A nanobody against an Actinomycetes universal stress protein

An arginine sits near the end of a short helix in a universal stress protein from Actinomycetes, flanked by a leucine and a histidine. Beyond it, the chain passes through a loop and into a strand. This stretch was the center of the site for a nanobody design. All structures and binding effects described here came from computation and should not be taken as experimental findings.

The target sequence: MTTVPRVTPRTGTTGPPGPVVAGLVNDGSAVGVARAAVREAIRLGTTVHFVQVMSHTLSEADLADADRATFSAALRALRGHPRTPSTFELVRGDPQEVLVERSRGAAVLVIGEDASTPSASVADYCLRHARCAVETVAAR

The starting nanobody: EVQLVESGGGLVQAGGSLGLSCSASGLTYRIDYMGWYRQAPGKQREFVARISSSGDTNYADTVKGRFTISRDNAKNTVYLQMNSLKPEDTAVYYCSSSVKGRRAYWGQGTLVTVSS

Here is the predicted structure of the unmutated complex.
């Protein structure tokens, strides 16, 4: 069936890939991460799950700003790719724990590189502990 | 384009051992992390083991003490020695690679069947 999606199981080699998970932050890397995640999802014939992880100490105002930034980055990345299924999630929690958990069943986790802050160690942690392959994207 | 090719899968009796290998080709750079994942029929793909270029390892709890991951950086090859195999280890085993700032790659998978 030529209409069978690329993600259906291949005979004896691979099963369908899970979603591409994009870990988004509001530090100038979000658009680059989102774009890489969309490109990977197209290449793999799968969906994108956008996840922004916010500190559990973040104020309501900061949370609203972060949600807006995530949505904007995802929309920009999806421009020109209207048929790429995607979902959005804002999660309060420890970025390292949330992103590793969301990598379960994922085809790839796409995140920003450690550029300039302690939160940059999130990428190194995910490279060590994610439950899928990890792609990092340079800040800016 | 980088290609990952797994080999070494097959049929083995419970309690037995099997060694897998995965060779990476088409590289112009060193791979930071290589790892193994598996997918049993009707289940999600799950993490098995990972090794860094410096030799740091990480294992899923379900395989600790039974499986050993190792790598040969000069050959860009990762190995998975599987001992004390159980029927629940039956799965297609996939190799993957991760490099900072580069695309991640998957192999095509190799089938391991553990019979009781």
């Amino acid at each position: 069936m030529t209409t069978v999606p690329r993600v259906t199981p291949r005979t004896g080699t691979t099963g369908p890939p899970g979603p591409v998970v994009a870990g988004l932050v509001n530090d100038g890397s979000a658009v680059g991460v989102a774009r890489a995640a969309v490109r990977e999802a197209i290449r793999l014939g799968t969906t994108v799950h956008f996840v922004q992880v916010m500190s559990h100490t973040l104020s309501e105002a900061d949370l609203a700003d972060a949600d807006r930034a995530t949505f904007s980055a995802a929309l920009r990345a999806l421009r020109g790719h209207p048929r790429t299924p995607s979902t959005f999630e804002l999660v309060r929690g420890d970025p390292q724990e949330v992103l590793v958990e969301r990598s379960r069943g994922a085809a790839v986790l796409v995140i920003g590189e450690d550029a300039s802050t302690p939160s940059a160690s999130v990428a190194d942690y995910c490279l060590r502990h994610a439950r899928c392959a990890v792609e990092t994207v340079a800040a800016r | 384009e980088v290609q990952l090719v797994e080999s070494g899968g097959g049929l083995v009796q419970a309690g037995g051992s099997l060694g897998l290998s995965c060779s990476a080709s088409g590289l112009t750079y060193r791979i930071d992390y290589m790892g193994w994942y598996r997918q049993a029929p009707g289940k999600q793909r799950e993490f098995v083991a990972r090794i860094s270029s410096s030799g740091d390892t990480n294992y899923a709890d379900t395989v600790k003490g039974r499986f050993t991951i190792s790598r040969d950086n000069a050959k860009n090859t990762v190995y998975l020695q599987m001992n004390s195999l159980k029927p629940e280890d039956t799965a297609v085993y996939y190799c993957s690679s991760s490099v900072k700032g580069r695309r991640a790659y998957w192999g095509q998978g190799t089938l391991v069947t553990v019979s009781s």

Numbering runs sequentially along each chain, not by an antibody scheme. The nanobody's CDR1 and CDR2 met the target helix around L127 and R128, its framework covered the loop at R131 and C132, and CDR3 lay along the strand from V134 to T136. Every mutation was in the nanobody, and the contact partners named for it belong to the target. Each mutant was compared with the parent, meaning the best design up to that point.

The first mutant combined Y33D and S97L. In CDR1, Y33 rested against target L127 and R128, while S97 in CDR3 only grazed A133. The mutant was predicted to bind far less avidly than the parent. It had no reliable pose, so its contacts could not be read. A charge beside the greasy L127 may have been costly, but so may the larger residue at 97.

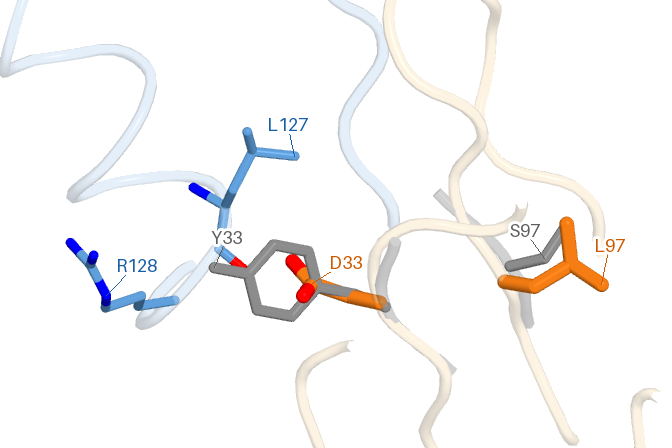
Y33D and S97L laid onto the parent's pose near target L127 and R128, with old side chains in gray, new ones in orange and target residues in blue. Here and below, any dashes link polar atoms that lie close in one sampled model; the text goes by what most predictions agree on, which may be fewer bonds.

S96F and S98W both lay in CDR3, where S96 brushed target A133 and S98 hydrogen-bonded to the backbone of V134. Predicted binding went down sharply, and no convincing complex emerged. Tryptophan cannot reproduce the short reach of a serine hydroxyl and may have crowded the strand, though this pair could not separate the two mutations.

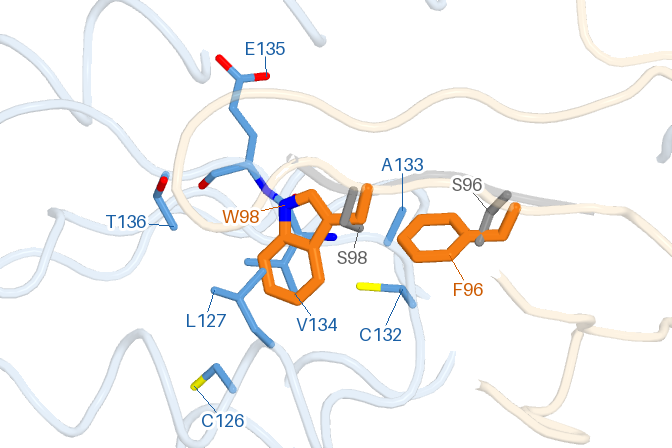
S98W and S96F laid onto the parent's pose, beside target L127 and C132 through T136.

N58H came with G101Q. N58 in CDR2 hydrogen-bonded to target H129 and the backbone of R128, and G101 in CDR3 used its own backbone to bond with E113 and T136. In the model, binding worsened, and the pose was uncertain. Glycine allows backbone shapes that glutamine resists, which offers one explanation. A poor fit for histidine at 58 offers another.

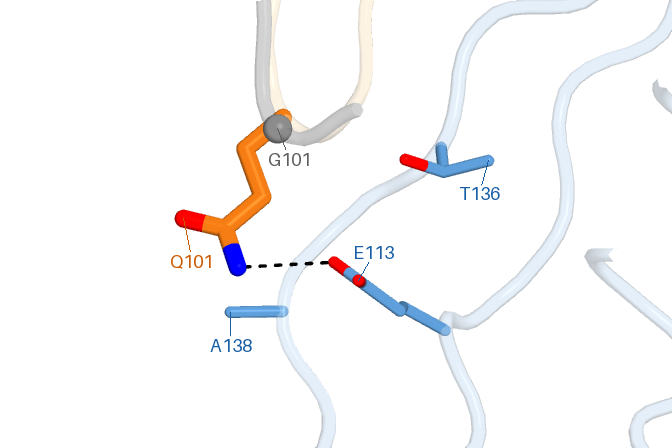
G101Q, with target E113, T136 and A138.

S98Y and K100Y put two aromatic rings into CDR3. S98 held the backbone of target V134, while K100 formed a salt bridge with D124 and lay against L127. This mutant was expected to bind much more weakly than the parent, and it found no dependable placement. It gave up a positive charge and added bulk beside the strand, and either could have hurt.

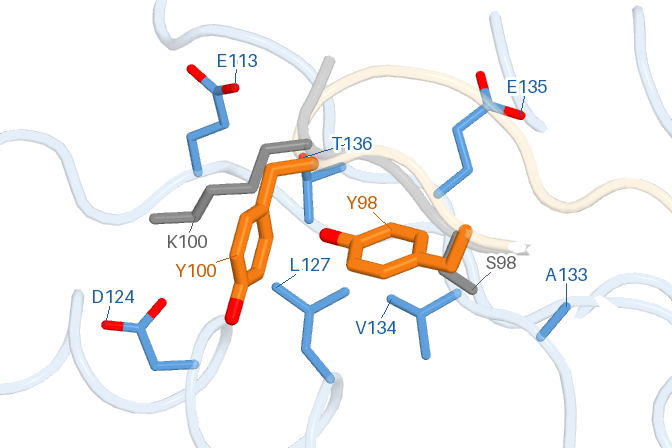
K100Y and S98Y laid onto the parent's pose, near target D124, L127 and V134.

R50K swapped one positive residue for another in CDR2. R50 leaned on target R128 and hydrogen-bonded to the backbones of R128 and A130. Computed binding went up, and R50K became part of the parent. The pose shifted, with K50 bonding to the backbones of L127 and A130. The end of a helix exposes carbonyl oxygens that welcome a positive group, and lysine's compact tip probably fitted among them better than arginine's broad one.

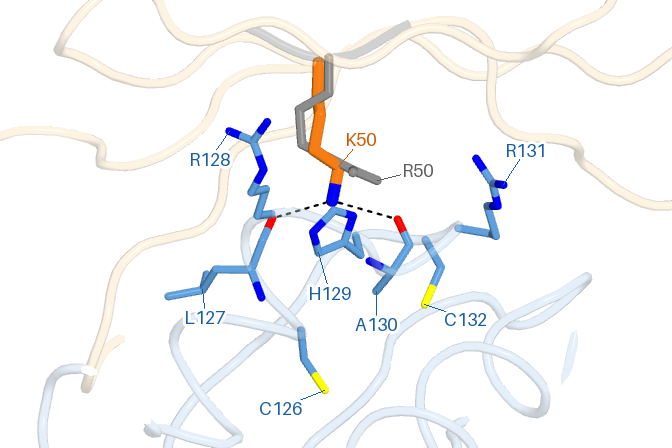
R50K, with the target stretch from C126 to C132.

Y33V shortened the CDR1 residue that covered target L127 and R128. Predicted binding held about level, so the parent was kept. V33 touched only L127, but nanobody K50 and S52 picked up contacts with R128, and K50 also reached the backbone of C132. In CDR3, A104 lost its bond to target R43. The tyrosine ring seemed dispensable, perhaps because its neighbors could take over at R128.

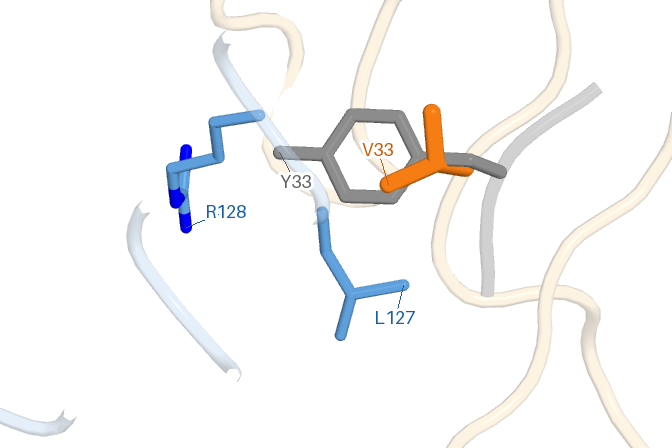
Y33V, with target L127 and R128.

K50L replaced the lysine that bonded to the backbones of target L127 and A130. The mutant was predicted to bind far less tightly than the parent, with no trustworthy pose. Both arginine and lysine could donate hydrogen bonds here, whereas leucine cannot and probably left the target's carbonyls covered but unpartnered.

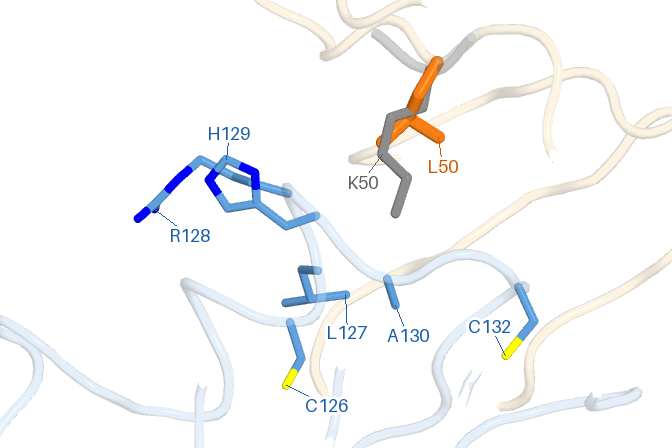
K50L, with target C126 through A130 and C132.

S97E and S98R introduced opposite charges into CDR3. S97 had only a glancing contact with target A133, while S98 both hydrogen-bonded to V134 and sat snugly against it. Modelled binding dropped steeply, and the complex could not be placed with confidence. Long, charged side chains may have been hard to accommodate beside these small nonpolar residues, though neither mutation was tested alone.

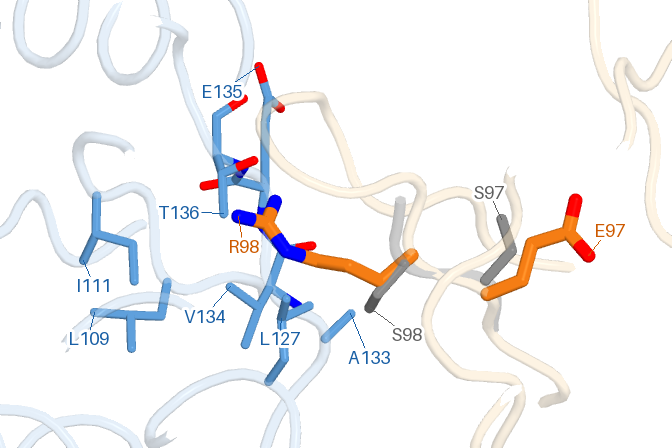
S98R and S97E laid onto the parent's pose, near target L127 and A133 through T136.

N58Y was paired with A104F. N58 bonded to the backbone of target R128, and the backbone of A104 bonded to R43. The predicted result was much poorer binding, without a settled pose. Since A104 made its bond through the main chain, a phenyl ring there may have added little but crowding. Tyrosine at 58 could equally have been responsible.

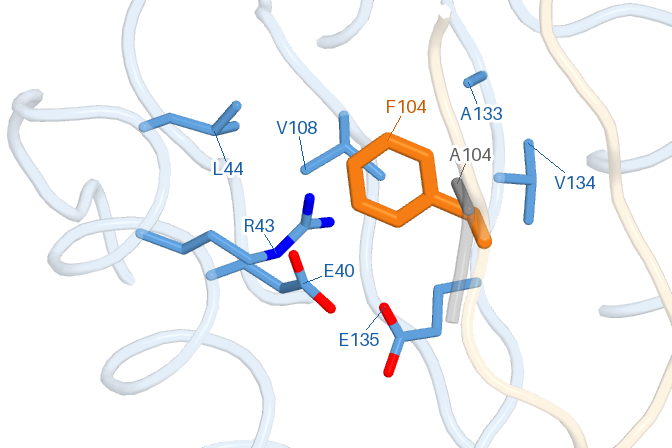
A104F, near target E40, R43, L44 and A133.

S98L changed only the serine that nestled against target V134 and bonded to its backbone. The mutant was expected to bind far less avidly than the parent, and no credible pose was found. This isolated position 98. Together with the tryptophan, tyrosine and arginine mutants, it suggested a tight space that called for a small hydrogen-bonding side chain.

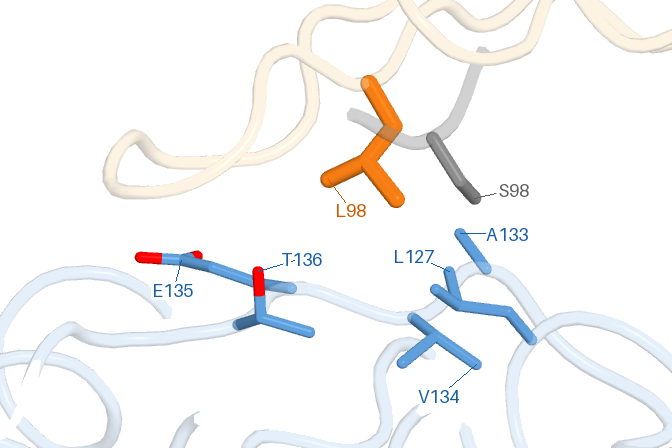
S98L, with target L127 and A133 through T136.

N58V and R102S altered CDR2 and CDR3 respectively. N58 held the backbone of target R128, while R102 made only faint contact with E135 and T136. Predicted binding went down. V58 leaned on R128 without the hydrogen bond, and S102 remained at the fringe. Nanobody G101 traded its backbone pairing with T136 for a bond to E113, and A104 let go of R43. The lost hydrogen bonds may explain the decline, but it could not be assigned to one mutation.

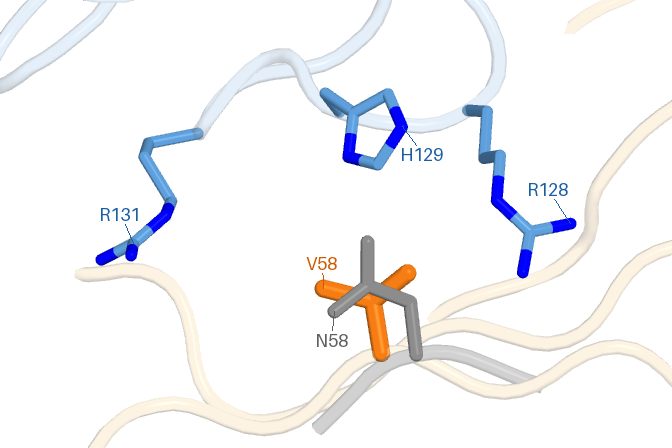
N58V, with target R128, H129 and R131.

Y33A and S96F removed a ring from CDR1 and added one to CDR3. Y33 lay over target L127 and R128, and S96 just reached A133. Binding improved in the model, and both mutations passed into the parent. The pose shifted, leaving A33 scarcely touching L127 and F96 pressed against C132 and A133. Nanobody D32 met L127, S52 met R128 and K50 bonded to the backbone of C126, while framework Y37 lost its hold on C132. The phenyl ring plausibly filled a nonpolar gap as the alanine made room to settle, though the credit belonged to the pair. In hindsight, S98W looked the likelier culprit in the earlier S96F mutant.

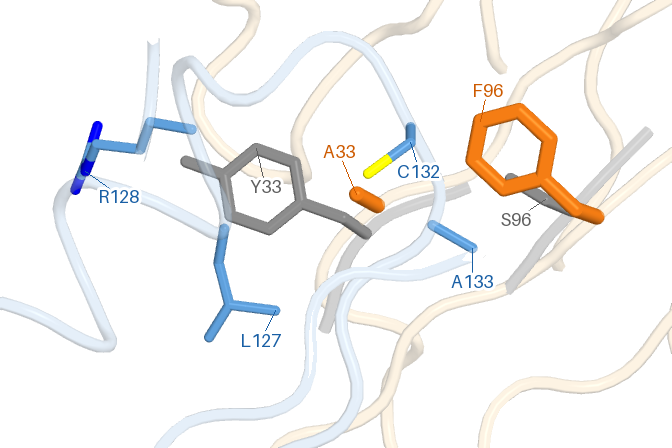
Y33A and S96F, with target L127, R128, C132 and A133.

D56T was tried with S98L. D56 in CDR2 touched target R128 and H129 and formed a salt bridge with R128, while S98 still held V134. The mutant was predicted to bind much more weakly than the parent and had no reliable pose. S98L had already been damaging alone in the previous parent, so this said little about threonine at 56.

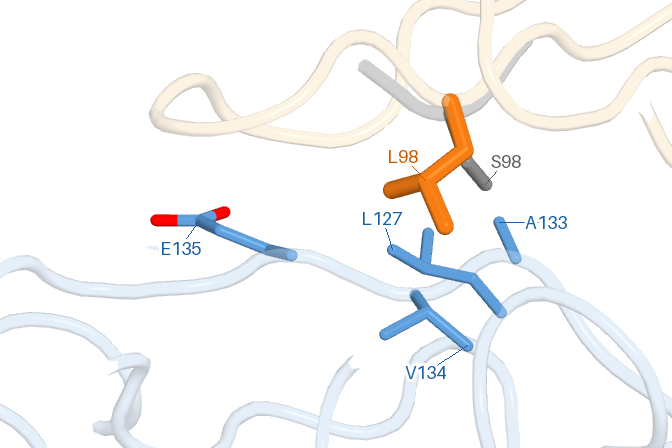
S98L laid onto the parent's pose, with target L127 and A133 through E135.

K100N and R102N took two positive charges out of CDR3. K100 lay against target E113 and L127 and paired with D124, while R102 skimmed E135 and T136. Computed binding fell a long way. The pose moved: N100 had no lasting contact, N102 made a backbone hydrogen bond with target R92, and nanobody D32 left L127. Removing positive charge opposite the acidic E113 and D124 probably cost an anchor, although the two mutations shared the blame.

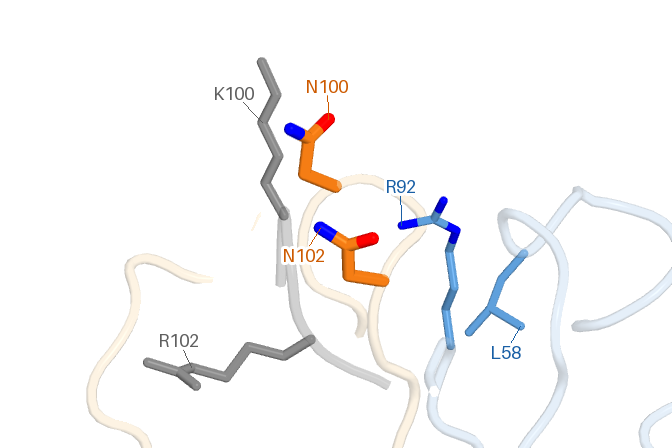
K100N and R102N, with the parent laid onto the mutant's pose near target L58 and R92.

R102L and A104V made CDR3 more hydrophobic. R102 sat at the edge of target E135 and T136, and the backbone of A104 bonded to R43. Predicted binding worsened greatly, and the pose was unresolved. The parent's sparse contacts at these positions did not explain so large a loss.

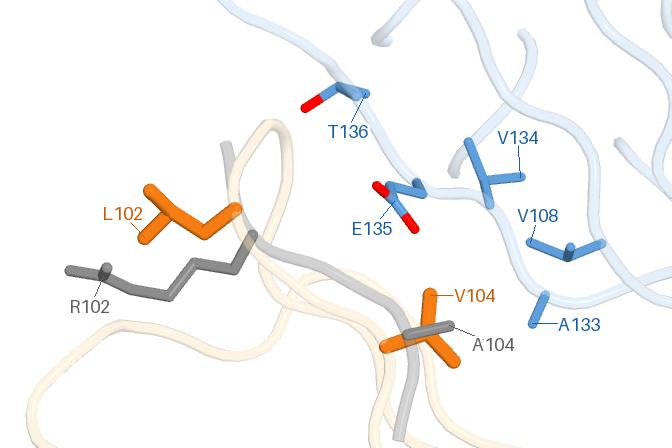
A104V and R102L laid onto the parent's pose, near target V108 and A133 through T136.

S52K and Y59F both fell in CDR2. S52 rested on target R128, and Y59 bonded to R131 through its backbone. This mutant was expected to bind far less well than the parent, and it gave no convincing complex. Phenylalanine could in principle keep a backbone bond, so suspicion fell on the long, positive lysine placed beside R128, though that remained an inference.

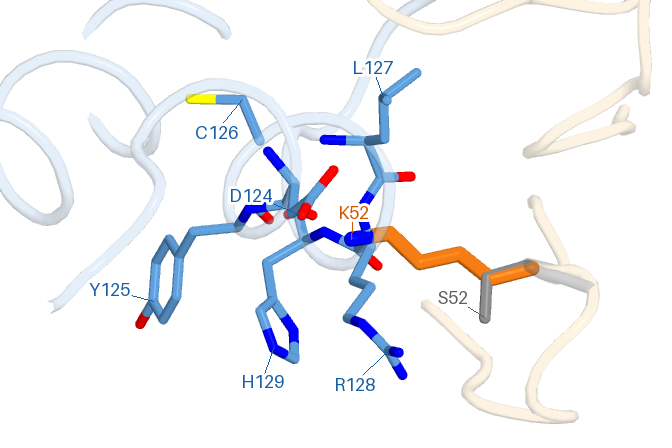
S52K laid onto the parent's pose, with target D124 through H129.

D32R and D56Y replaced two aspartates. D32 in CDR1 touched target L127, and D56 lay against R128 and H129, forming a salt bridge with the arginine. Predicted binding went up, and this mutant became the parent. R32 kept the L127 contact and formed salt bridges with E113 and D124, while nanobody K100 lost its contacts with those two acids. Y56 packed against R128 and H129 in place of the charge pair. Framework Y37 gained contacts with A106, A107 and C132, and N58 lost its bond to the R128 backbone. Arginine likely suited the acidic patch better than aspartate, and a ring can lie well against arginine and histidine, but the separate contributions were unknown.

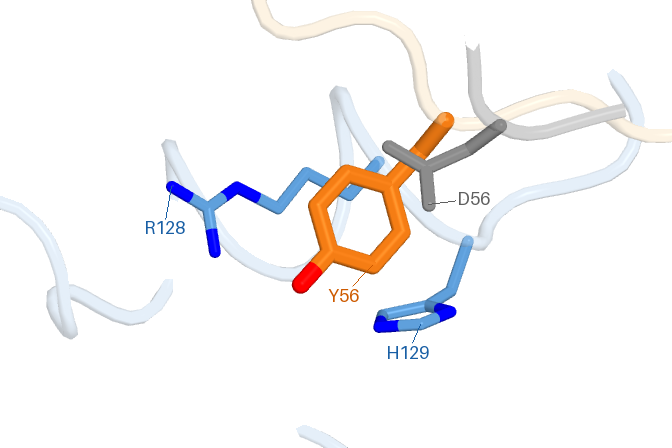
D56Y, with target R128 and H129.

That mutant was the best design overall, carrying D32R, Y33A, R50K, D56Y and S96F. It had a confidently modelled interface and was predicted to bind far better than the starting nanobody.

The final sequence: EVQLVESGGGLVQAGGSLGLSCSASGLTYRIRAMGWYRQAPGKQREFVAKISSSGYTNYADTVKGRFTISRDNAKNTVYLQMNSLKPEDTAVYYCFSSVKGRRAYWGQGTLVTVSS

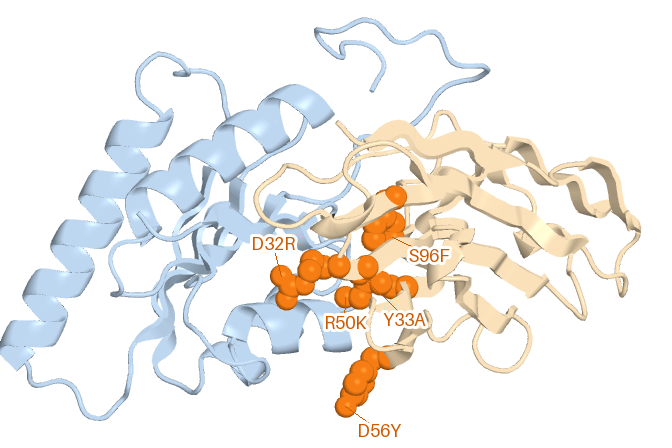
The whole final complex, with the target in pale blue, the nanobody in pale orange and the side chains that differ from the start as orange spheres.

The predictions favored a binder that satisfied this target's exposed backbone. The clearest preferences were lysine at nanobody position 50, bonding to the backbones of target C126, L127, A130 and C132, and serine at 98, tucked against V134. Leucine at either position was heavily penalized. With less certainty, because the mutations came in pairs, the models favored arginine at 32 facing target E113 and D124, tyrosine at 56 against R128 and H129, and phenylalanine at 96 over A133 alongside a small residue at 33. The framework helped carry the interface, with Y37 and F47 against target C132 and D61 paired with R131.

The predictions also favored keeping the nanobody's small residues S52, S97, G101 and A104, along with N58, although each was changed only alongside another position. The things to avoid were bulk against the target strand, a nonpolar side chain at the end of its helix, and the loss of positive charge opposite its acidic patch.